# Side chains at the interface of a minibinder and a DUF1059 protein

The target is a DUF1059 domain-containing protein from Hyphomicrobiales, and the binder is a helical miniprotein of 77 residues. All structures and outcomes here are computed predictions, plausible but not checked by experiment.

Target sequence: MREEKRMYELDCAGVIPGCARVIRADTESEVFSRAVMQARRMGYDRLPAAMLDRFRENMTEVSERSIQAAG

Starting design: MSKLEKIVLKEAKKAAKIAEKMIKEGKSEREIRKALNEYLGAKFGSLEDKHELADAGYLFPMYMAELGFGKYLFNDN

Predicted structure:
Amino acid sequence: MREEKRMYELDCAGVIPGCARVIRADTESEVFSRAVMQARRMGYDRLPAAMLDRFRENMTEVSERSIQAAG
Amino acid sequence: MSKLEKIVLKEAKKAAKIAEKMIKEGKSEREIRKALNEYLGAKFGSLEDKHELADAGYLFPMYMAELGFGKYLFNDN
Repeated sequence: MREEKRMYELDCAGVIPGCARVIRADTESEVFSRAVMQARRMGYDRLPAAMLDRFRENMTEVSERSIQAAG
Repeated sequence: MSKLEKIVLKEAKKAAKIAEKMIKEGKSEREIRKALNEYLGAKFGSLEDKHELADAGYLFPMYMAELGFGKYLFNDN
């Protein structure tokens, strides 16, 4: 069976002010968790609700081959 | 310790047992990381309070690291 392995990506630019990182992981939960950790490291003790909404709204599904070629 | 913190810690301890079993089964680091993050999503992903959802997403990997499983939760790819 040939199924492409799903990965999830969040480009922080425009989502977390001051962050230019791209977060990639095998699950949406990991991307979300890492985005929260990143925002806290940047000084957001309590993340605005709009920012949390943007995490899920701006998360994209990508193929593993695409990520490997880019990085 | 808040009620959410206690719940997340309790679930992290259960996830640690799952990780221990997967390690003994010879599962890869990537497989274990995926399983632990799927566990996080299954237990906390439906929280209605967005701030509690964010707190769970922060606390779970922190507790897992304290339990000795940090390498599966902090992947900088």

The binder's helix 2 lies along an acidic stretch of the target, with Arg30 forming salt bridges to target Asp26 and Glu64, and Asn37 hydrogen bonding to target Ser29 and Glu30. Helix 3 supplies the greasier contacts: Leu53, Ala54, Tyr58 and Pro61 cover a patch made of target Phe32, Val36, Met37 and Leu52. Beside it, binder Lys50 pairs with target Asp53, and binder Asp55 with target Arg40. The end of helix 4 and the tail reach target Arg21, Arg34 and Met37.

Each trial alters the baseline, meaning the best design so far, and is compared with it. Substitutions always refer to the binder.

## Trial 1: K34V + N77Y

K34V + N77Y ranks far worse than the starting design, which remains the baseline. Binder Lys34, in helix 2, rests against target Asp26, while the terminal Asn77 only grazes target Val22 and Arg24. The variant cannot be placed reliably on the target, so there are no new contacts to read. Valine removes a positive charge beside an acidic surface and is a poor helix former, but the tyrosine could also be responsible.

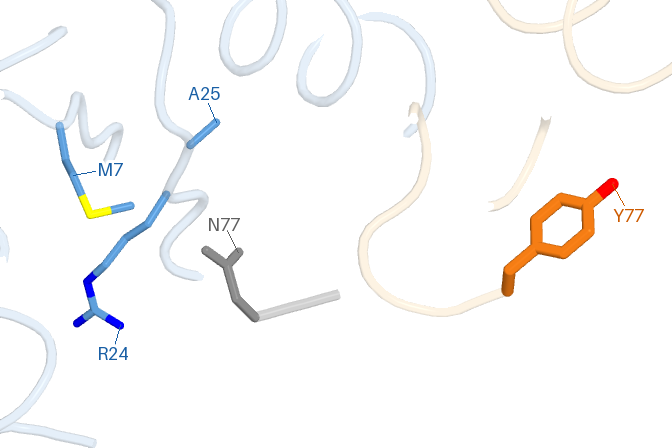
N77Y laid onto the earlier pose near target Met7, Arg24 and Ala25, with the old side chain gray, the new one orange and target residues blue. Only one of the repeated predictions is pictured each time, with dashes for its possible hydrogen bonds; the description keeps to bonds found in a majority of the models.

## Trial 2: N37F

With N37F the modelled interface improves, and this variant becomes the baseline. The asparagine lies against target Thr27 and Glu30 and hydrogen bonds to the latter. Phenylalanine gives up that side-chain bond and spreads across target Ser29, Glu30 and Ser33. Although these residues are polar, covering this part of the target helix with a nonpolar group appears to be worth more than the hydrogen bond.

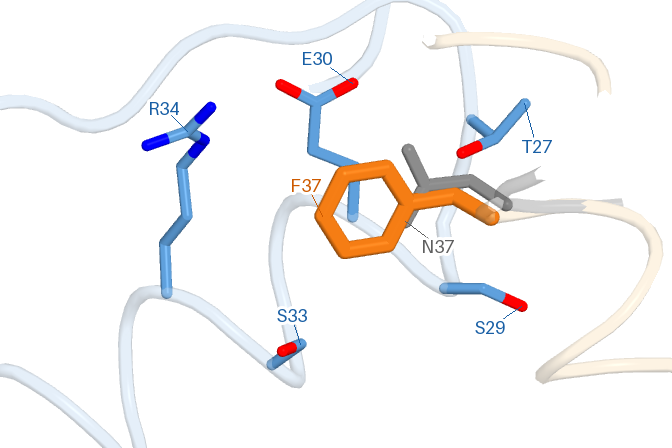
N37F beside target Thr27, Ser29, Glu30, Ser33 and Arg34.

## Trial 3: G45Q

G45Q leaves predicted affinity about where it is and is not kept. Binder Gly45 sits in the loop between helices 2 and 3, with no persistent partner on the target. Glutamine reaches just far enough to brush target Glu28 and Arg56, probably too loosely to matter.

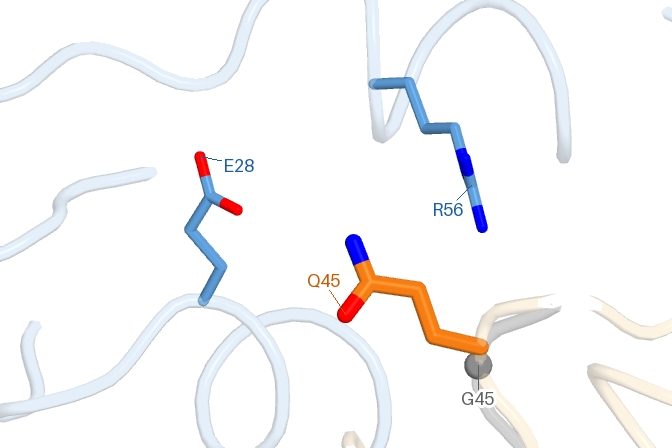
G45Q with target Glu28 and Arg56.

## Trial 4: F37L

F37L ranks about level with the baseline, so Phe37 stays. The binder shifts, and leucine settles against target Ser33 and Arg34, with a backbone hydrogen bond to Ser33. Binder Arg30 loses its salt bridge to target Asp26, and binder Arg33 and Lys34 lose packing contacts. In exchange, Lys34 forms salt bridges to target Asp26 and Glu30, and binder Leu40 meets target Ser33. The gains and losses seem to cancel, and an aromatic ring is evidently not essential here.

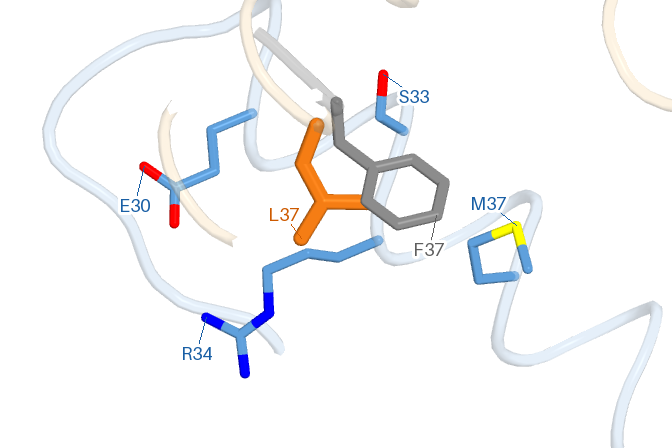
F37L near target Glu30, Ser33, Arg34 and Met37, with the old binder laid onto the new pose.

## Trial 5: N77S

N77S makes no appreciable difference to the modelled interface and is set aside. In the baseline, the binder's last residue only skims target Asp26, and serine finds no lasting contact at all. So light a touch at a chain end is apparently cheap to lose.

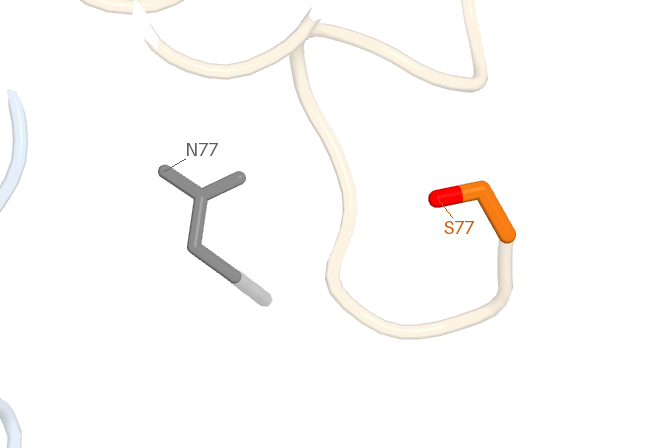
N77S with the old binder laid onto the new pose and no target residue near enough to draw.

## Trial 6: H51W

H51W is predicted neither to stabilize nor to destabilize the complex, and the baseline stands. Binder His51, in helix 3, lies against target Arg46 and hydrogen bonds to it and to the backbone of target Leu47. Tryptophan keeps the packing and the Leu47 bond, loses the bond to Arg46 and adds contact with target Ala49. The extra surface may simply offset the lost polar interaction.

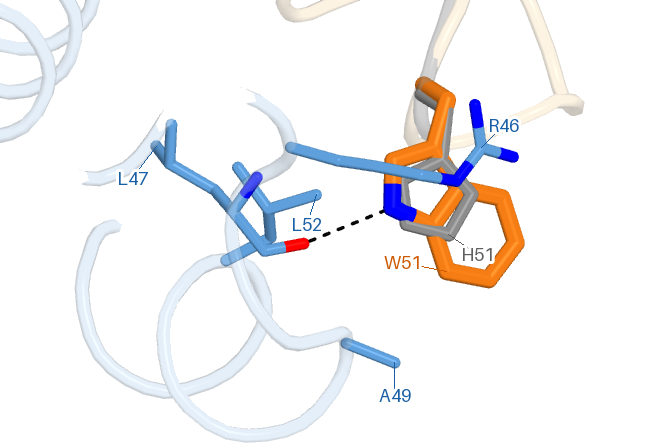
H51W among target Arg46, Leu47, Ala49 and Leu52.

## Trial 7: F37W + H51E

Predicted affinity is much lower with F37W + H51E, and the pair is dropped. Locally, both substitutions look reasonable. Trp37 retains the phenylalanine's partners, reaches target Thr27 and hydrogen bonds to target Ser29 and Glu30. Glu51 forms a salt bridge with target Arg46, though it lacks the bond to the target Leu47 backbone.

Elsewhere, binder Arg33 and Lys34 no longer lie against target Glu30 and Asp26, perhaps because the larger ring changes how helix 2 sits. The contacts do not readily explain so large a drop, and neither substitution can be singled out.

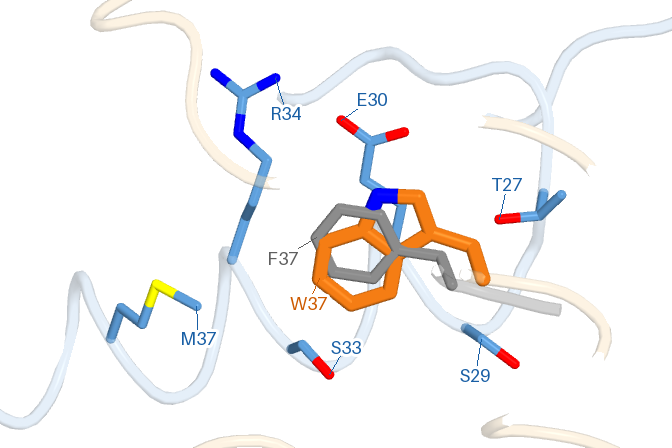
F37W against target Thr27, Ser29, Glu30, Ser33, Arg34 and Met37.

## Trial 8: N75W

N75W ranks much the same as the baseline and is not carried forward. Asn75, in the binder's tail, holds target Arg34 through a backbone hydrogen bond. Tryptophan instead leans on target Arg34 and Met37. Arginine and methionine are both good neighbors for an aromatic ring, yet the exchange brings no net benefit.

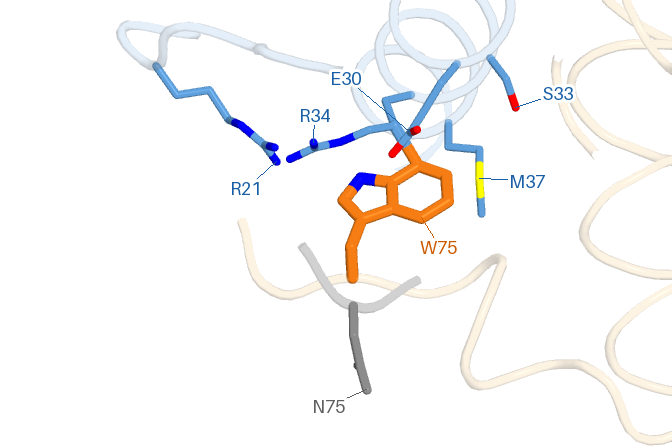
N75W with target Arg21, Glu30, Ser33, Arg34 and Met37.

## Trial 9: F74Y

F74Y is predicted to stabilize the complex and joins Phe37 in the baseline. At this position in helix 4, either residue rests on target Met37 and makes a backbone hydrogen bond to target Arg34. The visible gain is in helix 3, where binder Tyr58 now also touches target Val36. The added hydroxyl has no evident partner on the target, so a subtle reseating against the hydrophobic patch is a possible explanation, though the local contacts do not establish it.

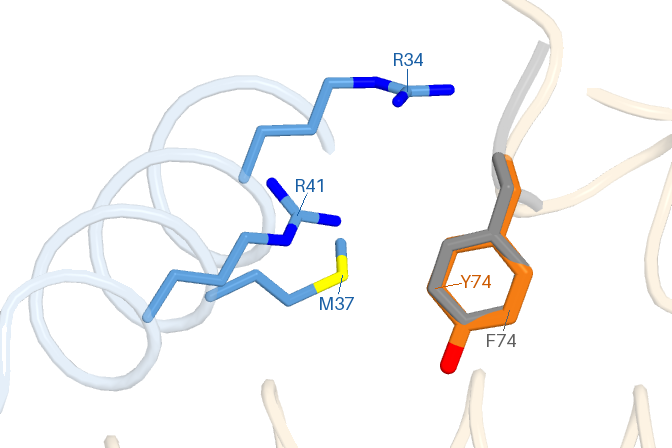
F74Y near target Arg34, Met37 and Arg41.

## Trial 10: H51Q

With H51Q, predicted affinity is essentially unchanged, and histidine is retained. In this baseline, binder His51 hydrogen bonds to the backbone of target Leu47, whereas glutamine lies along target Arg46. Together with the tryptophan result, this suggests that the position accepts uncharged side chains of quite different shapes.

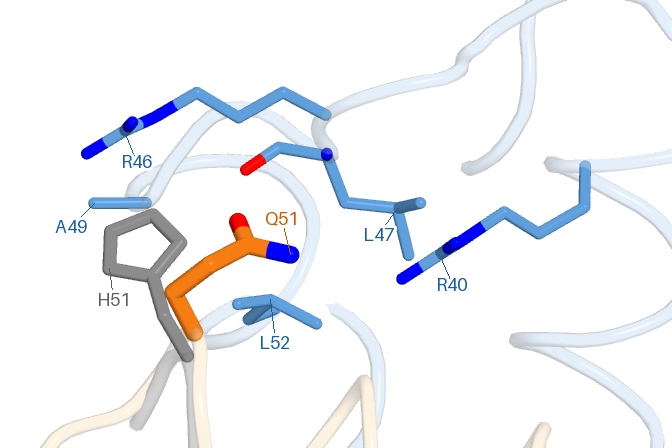
H51Q among target Arg40, Arg46, Leu47, Ala49 and Leu52.

## Trial 11: D55Q

D55Q ranks neither better nor worse, leaving the baseline as it is. Binder Asp55, in helix 3, forms a salt bridge with target Arg40 in the starting design but hardly reaches it in the current one. Glutamine has no regular target contact. Since the charge can go without penalty, this pairing probably contributes little.

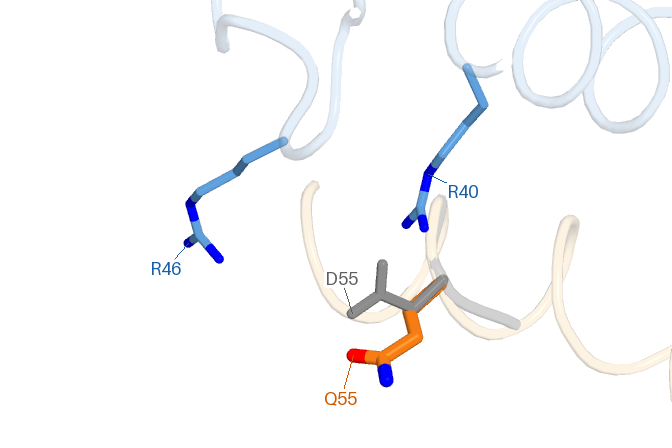
D55Q with target Arg40 and Arg46.

## Trial 12: G41P

On introducing G41P, the modelled interface deteriorates sharply, so glycine stays. Binder Gly41 lies within helix 2, just touching target Ser29, and the proline variant has no dependable bound arrangement. Proline lacks the amide hydrogen that a helix needs, and its ring adds bulk where the two proteins come close. Either distortion or crowding could account for the result.

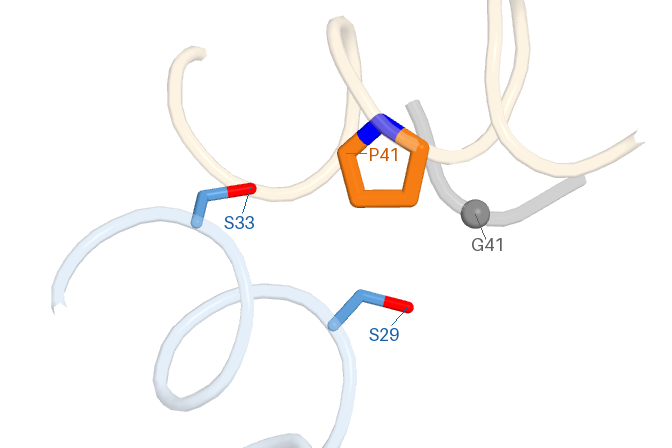
G41P beside target Ser29 and Ser33.

## Trial 13: P61Q

P61Q is predicted to destabilize the complex substantially and is rejected. Binder Pro61 sits against target Met37, while glutamine makes only glancing contact with target Ser33 and Met37. The disturbance spreads along helix 3: Ala54 leaves target Leu52, Gly57 loses its backbone hydrogen bond to target Ser33, and Tyr58 comes off target Val36. New contacts from binder Lys50, His51 and Asn75 do not compensate. The compact, nonpolar proline probably both suits the methionine and shapes the helix to fit this surface.

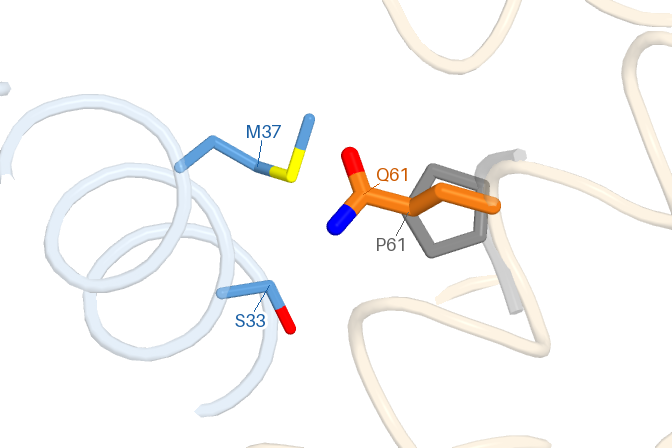
P61Q facing target Ser33 and Met37.

## Trial 14: F37V + Y74L

F37V + Y74L ranks far below the baseline, and neither substitution is kept. It replaces both the ring covering target Ser29, Glu30 and Ser33 and the ring on target Met37, and no trustworthy pose emerges. Valine is shorter than the leucine tolerated at binder position 37 and less comfortable in a helix, while leucine may fill position 74 poorly. Their separate costs are unknown.

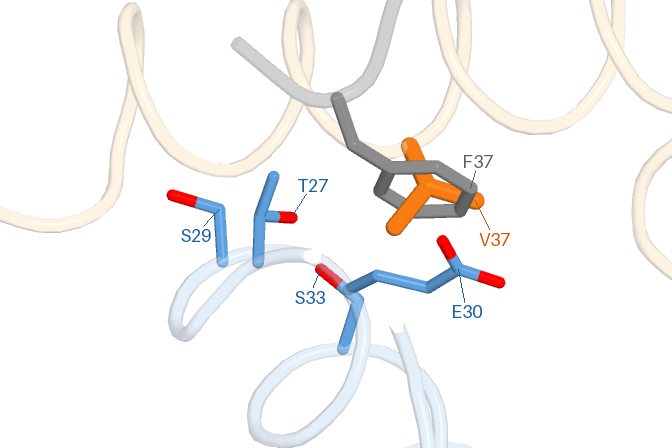
F37V near target Thr27, Ser29, Glu30 and Ser33.

## Trial 15: R30M + K50S

R30M + K50S gives a far lower predicted affinity, and the baseline holds. Binder Arg30, despite lying near target Lys5, bridges to target Asp26 and Glu64; methionine makes no sustained contact. Binder Lys50 pairs with target Asp53, whereas serine merely brushes target Phe32, Leu52 and Asp53. Binder His51 also loses its bond to the target Leu47 backbone. Removing charge pairs from both helices is the likely cause, although the trial cannot say which matters more.

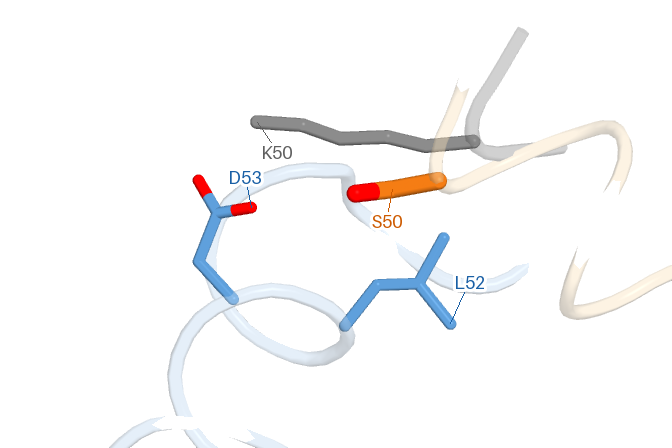
K50S beside target Leu52 and Asp53.

## Trial 16: L73M + D76E

Predicted affinity is higher with L73M + D76E, and both substitutions enter the baseline. Binder residue 73, in helix 4, makes the same backbone hydrogen bond to target Arg34 before and after. In the tail, Asp76 pairs with target Arg34 but sits close to the like charge of target Glu30. The longer Glu76 pairs with target Arg21 instead. Keeping a salt bridge while escaping repulsion is an attractive explanation, but the methionine may contribute too.

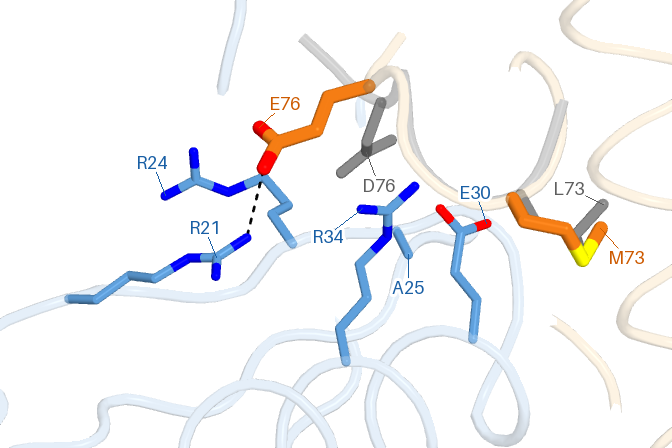
L73M + D76E with target Arg21, Arg24, Ala25, Glu30 and Arg34.

## Trial 17: G41Q

G41Q makes the modelled interface deteriorate severely and is discarded. Like glycine, glutamine only grazes target Ser29, but its neighbors suffer: binder Phe37 loses target Ser33, and binder Glu38 loses target Thr27. Glutamine is at home in helices, so its failure alongside proline suggests a shortage of room. Glycine may be what lets helix 2 approach closely.

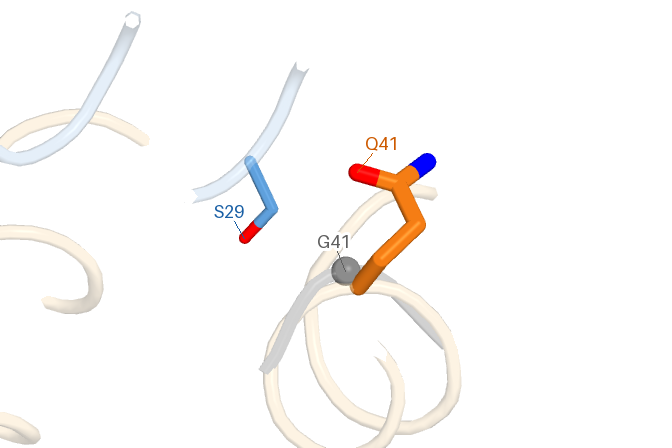
G41Q next to target Ser29.

## Trial 18: F37R

F37R ranks far worse, and phenylalanine remains. In the baseline, binder Phe37 covers target Ser29, Glu30 and Ser33, with a backbone hydrogen bond to Ser29; with arginine, the binder's placement becomes uncertain. One might expect a salt bridge to target Glu30, but target Arg34 is also nearby, and a charged group is costly to bury. The site seems to prefer nonpolar cover of suitable size.

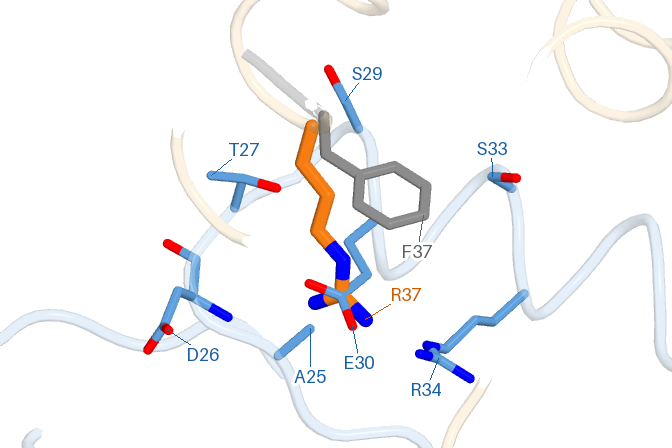
F37R laid onto the earlier pose near target Ala25, Asp26, Thr27, Ser29, Glu30, Ser33 and Arg34.

## The final design

The best design is the baseline from trial 16. It carries N37F + L73M + F74Y + D76E, ranks far better than the start and has a confidently predicted interface.

Final sequence: MSKLEKIVLKEAKKAAKIAEKMIKEGKSEREIRKALFEYLGAKFGSLEDKHELADAGYLFPMYMAELGFGKYMYNEN

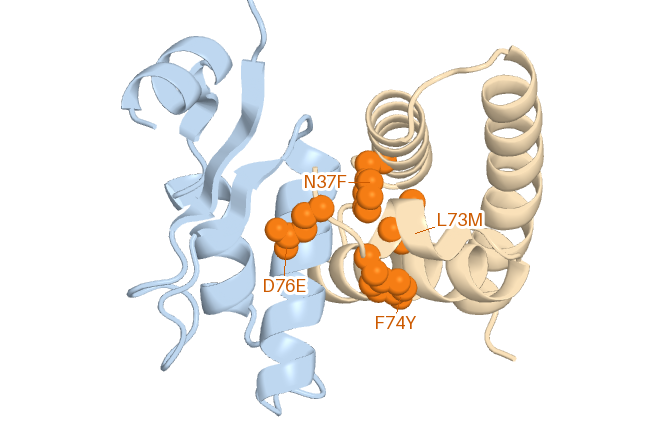
The whole final complex, with the target pale blue, the binder pale orange and the side chains that differ from the start as orange spheres.

## What this target wants from a binder

The predictions favor close, largely nonpolar cover of the target helix that runs through Ser29, Ser33 and Met37. On binder helix 2, that means phenylalanine at position 37, with leucine about as good, and glycine at 41. On helix 3, proline is favored at 61, against target Met37; binder Leu53, Ala54, Gly57 and Tyr58 complete that face but are not varied here. On helix 4, tyrosine is preferred to phenylalanine at 74.

Around this center, the predictions favor complementary charges: binder Arg30 for target Asp26 and Glu64, binder Lys50 for target Asp53, and binder Glu76, accompanied by Met73, for target Arg21. The evidence for each comes from paired substitutions. Binder positions 45, 51, 55, 75 and 77 are more forgiving, accepting the single substitutions tried without clear gain or loss.

The predictions argue against arginine at binder position 37, proline or glutamine at 41, and glutamine at 61. They also disfavor K34V + N77Y, F37W + H51E, F37V + Y74L and R30M + K50S as pairs. Extra contacts at the rim earn little in these models, and what appears to count most is keeping helices 2 and 3 seated closely on the target.